Student: How can a binder grip a site that mixes charged side chains, oily patches and exposed loop backbone? The target is a DUF1330 domain-containing protein from Alphaproteobacteria.

Its sequence is: MIHMLSGFNLKDDESLETFRADYAAFVKDLEAAGVIAGASPLARRVADTPMDTVEDNPRQYFSVLSFRDRAQLDASYAHIEARAAPGTSSHLTMYRRLRDTVFTCWEDMG

The starting minibinder, with 72 residues, is: QEIPPEIAAKRKELATKLKGDAAKLVFKAMMQADQGELDVTDEEYDAIVEAIKKEGKEETIPSLKAVIDYYR

The predicted pose of the binder on its target:
Amino acid sequence: MIHMLSGFNLKDDESLETFRADYAAFVKDLEAAGVIAGASPLARRVADTPMDTVEDNPRQYFSVLSFRDRAQLDASYAHIEARAAPGTSSHLTMYRRLRDTVFTCWEDMG
Amino acid sequence: QEIPPEIAAKRKELATKLKGDAAKLVFKAMMQADQGELDVTDEEYDAIVEAIKKEGKEETIPSLKAVIDYYR
């Protein structure tokens, strides 16, 4: 199984409540299209702990999308790019609220 | 708010045809574009073009140019 961690910040003046709703709608669209195997809950950084060692532009929010294999990962990327056209609002609506987005992909070894 | 269908089709072409370093550079640029933060210098544009040429995907260069010009 392949996973993608997304880390990001909200833009100034953006509502977390609105973003949470848009993220849920985005996940629903991906699930309905069959291009992800799962999604983590939207997560918030817990910075007040010695176990948080991030030093370079820490992101405040995180999510994990999961894919069965490389084919589903590639289909998800193609789906998101195709859905950026008019009438494909969930991805674009969500991402315009964000800044500093970083992505890391990994595969389960066991 | 929403992008023209021809730009979306070109973004999809880039996403499906590019695989190596060019794919990473384009993916990063398109995420920045979605966030309204795309600011590609001539040097950065040239680096993407060179990565595309290294993959033998020169036919996608007109699509890259059209997409970058739209977001400028």

Tutor: It must cover the oily surface while replacing the water around any polar group it buries. Every structure and binding effect we discuss is computed, not measured. Each mutant is compared with the parent, the best design so far.

Student: Predict the consequence of E2D+A23G for target engagement.

Tutor: Probably stronger engagement, and this becomes the parent. The starting design has no reliable placement. Now D2, in the binder's opening loop, forms a salt bridge with target R83 and a hydrogen bond to the target's S89 backbone. G23, in binder helix 2, grazes target Y77. Either substitution could be responsible.

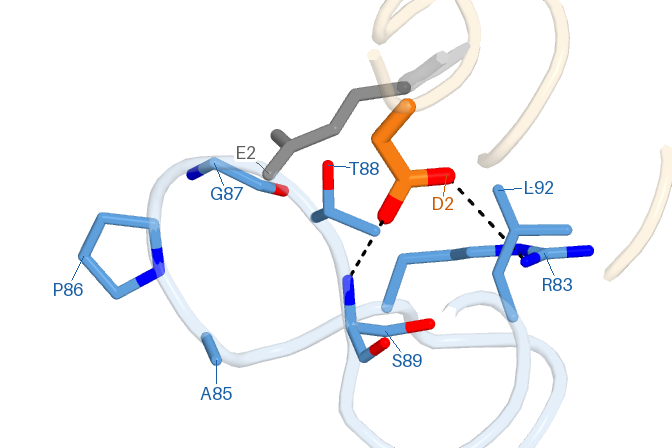
E2D, with the old side chain gray, the new one orange and target residues including R83, T88 and S89 blue. Dashes in these pictures mark polar contacts in a single prediction; the discussion ignores those that don't recur across predictions.

Student: If we make R11E+D34P, do we lose affinity?

Tutor: Yes, predicted affinity falls sharply. Binder R11, in helix 1, pairs with target E81, and binder D34, in helix 2, with target R83. The mutant has no convincing fit. Glutamate may repel E81, and proline may distort the helix.

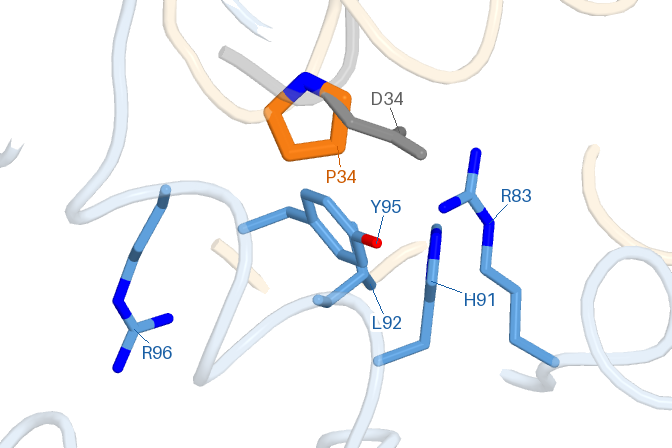
D34P beside target R83, H91 and L92.

Student: Is D2E+K12R an upgrade over the parent for binding?

Tutor: No, it's a predicted sideways move, so the parent stays. E2 loses aspartate's steady contacts, and R12 in helix 1 only brushes target E81 and A82, where lysine rests. These losses don't explain the unchanged result.

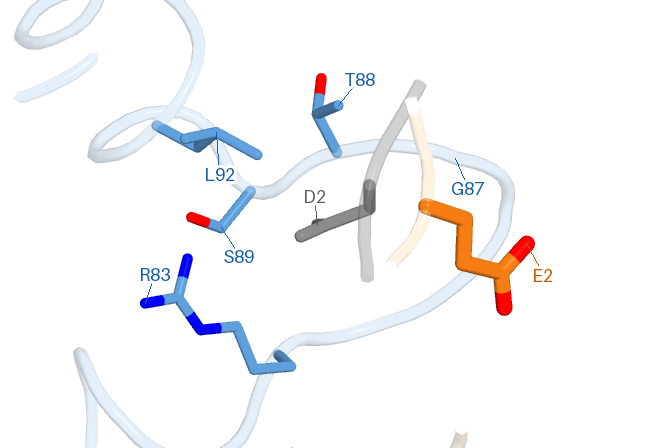
D2E beside target R83, T88 and S89.

Student: What does A9E+Q35D do to engagement?

Tutor: It probably weakens greatly, leaving no dependable docking. Binder A9 has no lasting contact, but Q35 in helix 2 lies against target Y95 and L98 and hydrogen-bonds to T101. A charge may be costly on that oily patch, though E9 could share the blame.

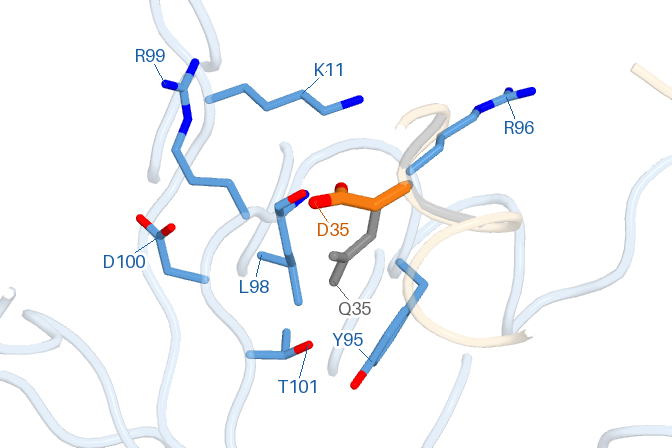
Q35D laid onto the parent's pose, near target Y95, L98 and T101.

Student: Does I3K cost us affinity?

Tutor: No, we gain a great deal in the prediction, and K3 is carried forward. Isoleucine only skims target R83. Lysine lies along target E81 and hydrogen-bonds to the E81 and R83 backbone, while its own backbone bonds to that of target A85. A target helix ends here, and its exposed carbonyls plausibly welcome a positive hydrogen-bond donor.

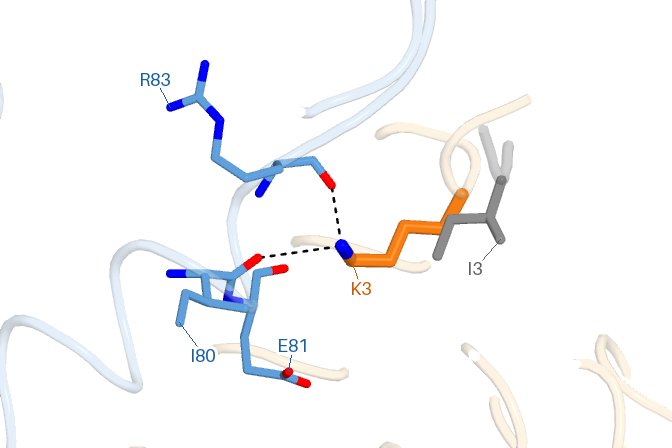
I3K beside target I80, E81 and R83.

Student: Is M30Y+Q35V an upgrade?

Tutor: No, it's a large predicted downgrade, with no settled binding mode. Binder M30 in helix 2 hardly reaches target E81, and tyrosine may crowd that spot. Valine cannot reproduce Q35's hydrogen bond to target T101 and suits helices poorly. The effects can't be separated.

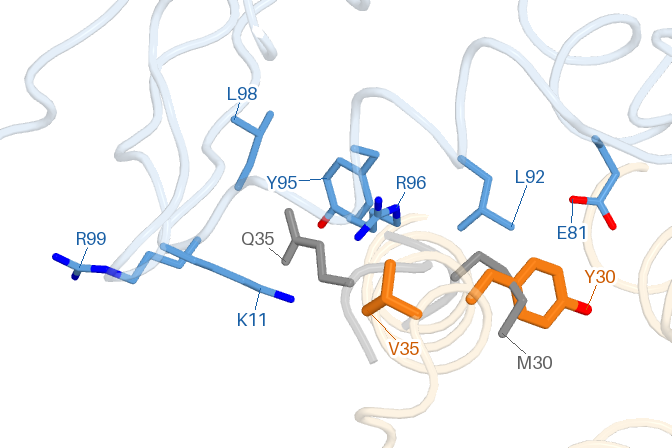
M30Y+Q35V near target E81, Y95 and L98.

Student: Predict the consequence of R11N.

Tutor: Probably much weaker engagement. Asparagine still touches target E81 and hydrogen-bonds to it, but the salt bridge is gone. That suggests arginine's charge and reach matter.

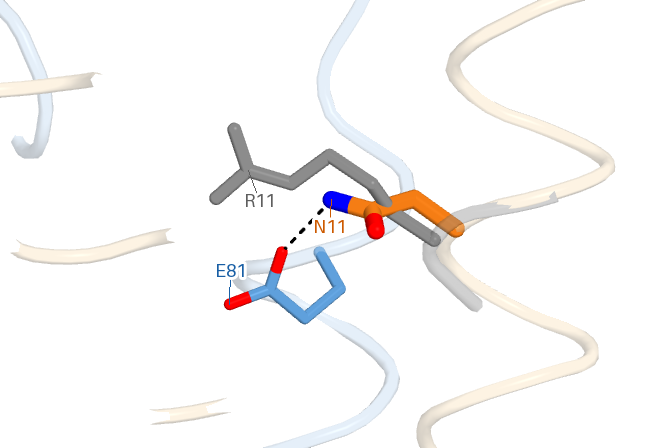
R11N beside target E81.

Student: If we make K3T+D34I, do we lose affinity?

Tutor: Yes, computed affinity drops steeply. T3 loses lysine's bonds to the target backbone and merely grazes target L92. I34 keeps aspartate's contact with L92 but not with target H91. The lost bonds are a likely cause, though this pair doesn't isolate them.

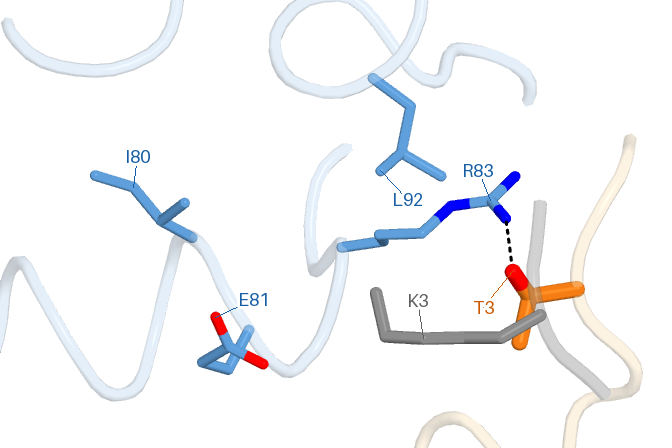
K3T near target E81, R83 and L92.

Student: Is Q35S an upgrade over the parent?

Tutor: Yes, it's a predicted upgrade, and we keep it. Serine retains the bond from its backbone to target K11 but gives up target L98 and T101. Meanwhile binder D34 gains a hydrogen bond to target H91 and contact with Y95, and binder E37 reaches target R99. Perhaps a small, neutral side chain lets its neighbors settle closer.

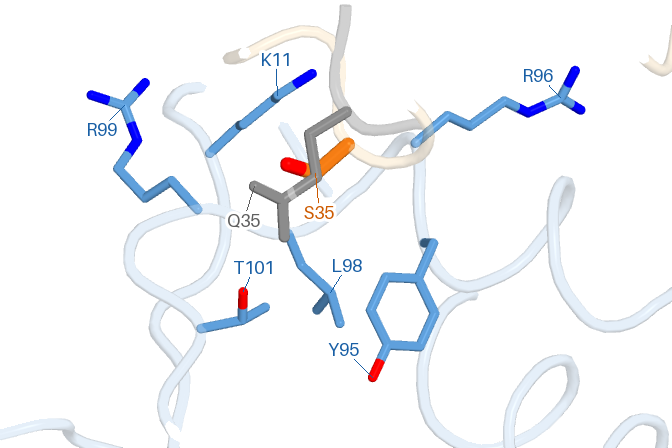
Q35S near target K11, L98 and T101.

Student: What should K3I do to engagement?

Tutor: Probably weaken it greatly. Isoleucine leans on target R83, but its side chain cannot donate lysine's hydrogen bonds to the backbone of target I80, E81 and R83. This mirrors the earlier gain.

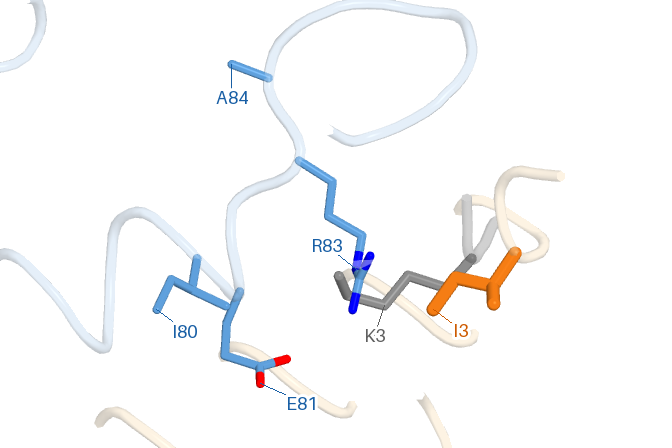
K3I beside target I80, E81 and R83.

Student: Do we lose affinity with D2E alone?

Tutor: No, predicted affinity is about the same, and the parent stays. Glutamate loses target G87 and T88 but keeps the hydrogen bonds to S89 and contact with R83, A84 and L92. Either acid seems to serve.

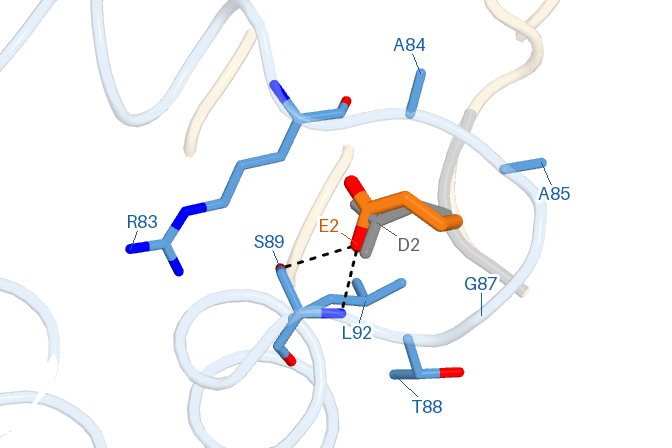
D2E near target R83, S89 and L92.

Student: Is P5Q an upgrade?

Tutor: No, it's a large modelled downgrade. Both residues, early in binder helix 1, only brush target A85, so direct contacts explain little. Binder Q1 loses its bond to target T88, and D2 leaves target R83 and A84. Proline's rigidity may help position the opening loop.

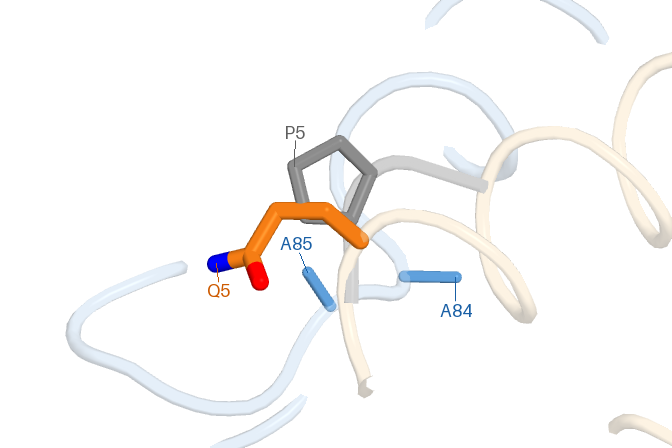
P5Q beside target A84 and A85.

Student: Predict the consequence of R11H+M31F.

Tutor: Probably far weaker engagement, with no credible placement. Histidine is shorter and mostly neutral, a poor replacement in the salt bridge to target E81. Binder M31 in helix 2 nestles among target H91, Y95 and F103, where a rigid ring may not fit, though M31F isn't tested alone.

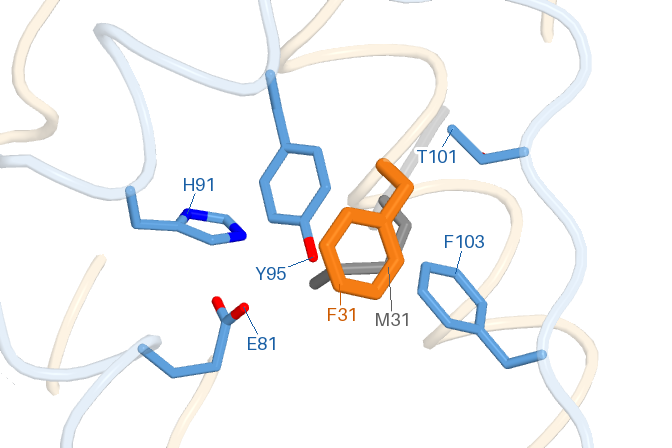
M31F among target H91, Y95 and F103.

Student: If we make R11Y, does affinity fall?

Tutor: Yes, it's expected to fall a long way, and no clear complex emerges. Like asparagine, tyrosine offers target E81 no positive charge, which again points to the salt bridge.

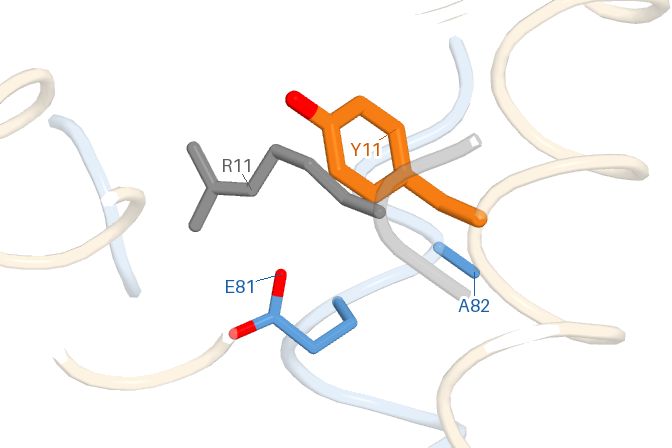
R11Y beside target E81 and A82.

Student: Is K3L an upgrade for binding?

Tutor: No, it's a steep predicted downgrade. Leucine rests against target R83 without lysine's hydrogen bonds. As with isoleucine, hydrocarbon alone seems insufficient.

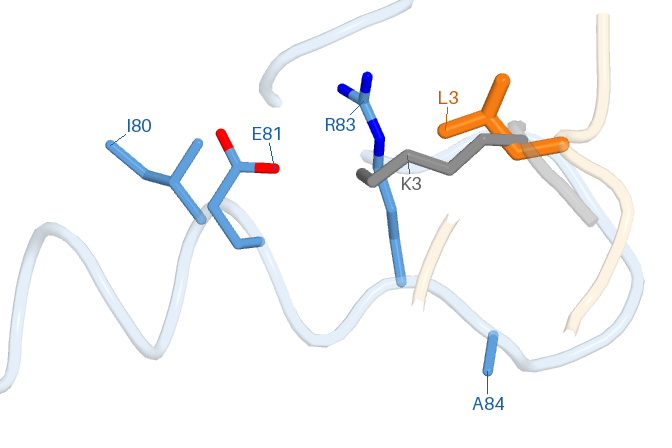
K3L beside target I80, E81 and R83.

Student: How does K3E affect engagement?

Tutor: It's probably much weaker. Glutamate gains a salt bridge with target R83 but cannot donate to backbone carbonyls, and binder Q1 and D2 lose contacts too. Pairing with a nearby charge apparently doesn't compensate.

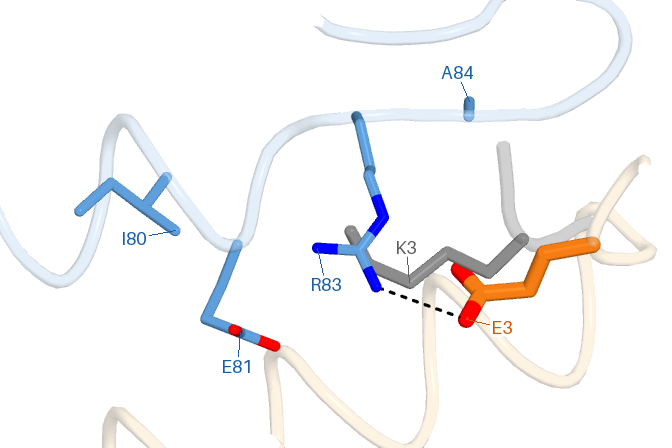
K3E beside target E81, R83 and A84.

Student: Does K3F+P4F cost us affinity?

Tutor: Yes, the predicted loss is large. Lysine's bonds vanish, as does P4's light touch on target A84, and neither ring finds a lasting partner. Losing lysine could be enough, so the effect of P4F is unknown.

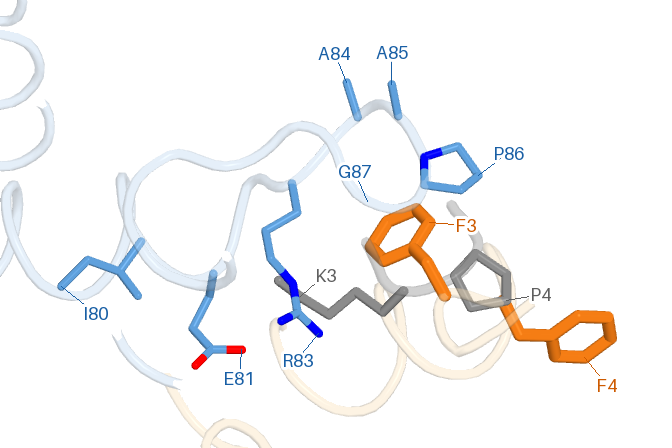
K3F+P4F near target E81, R83, A84 and A85.

Student: Which design comes out best overall?

Tutor: The one carrying E2D+I3K+A23G+Q35S. It is predicted to bind far better than the start, with a confidently modelled interface.

Its sequence is: QDKPPEIAAKRKELATKLKGDAGKLVFKAMMQADSGELDVTDEEYDAIVEAIKKEGKEETIPSLKAVIDYYR

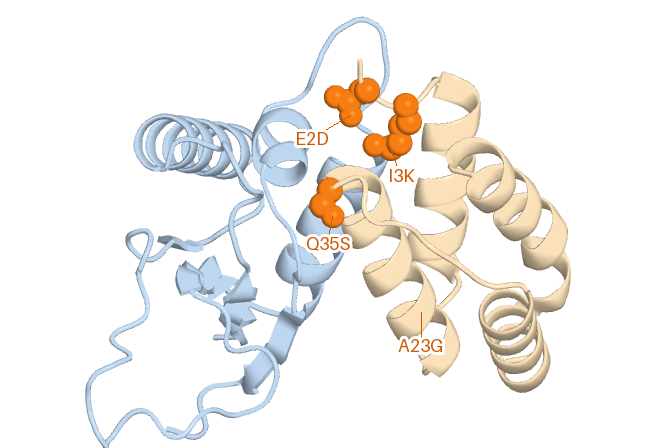
The final complex, with the target pale blue, the binder pale orange and side chains that differ from the start as orange spheres.

Student: So what does this target want from a binder?

Tutor: The predictions most clearly favor lysine at binder position 3, donating to the backbone where the target helix ends, and arginine at 11, paired with target E81. They accept either acid at 2, beside target S89, and prefer proline to glutamine at 5 and serine to glutamine at 35. Glycine at 23 is retained, but its own contribution is unknown.

In the modelled interface, binder F27 and M31 also cover aromatic surface around target F103, D34 bonds to target H91, and K19 pairs with target D74, though no single substitution tests these.

The predictions argue against hydrophobic or acidic residues at 3 and against removing the positive charge at 11. More tentatively, since they appear only in pairs, they disfavor aromatic rings at 30 or 31, proline or isoleucine at 34, and aspartate or valine at 35.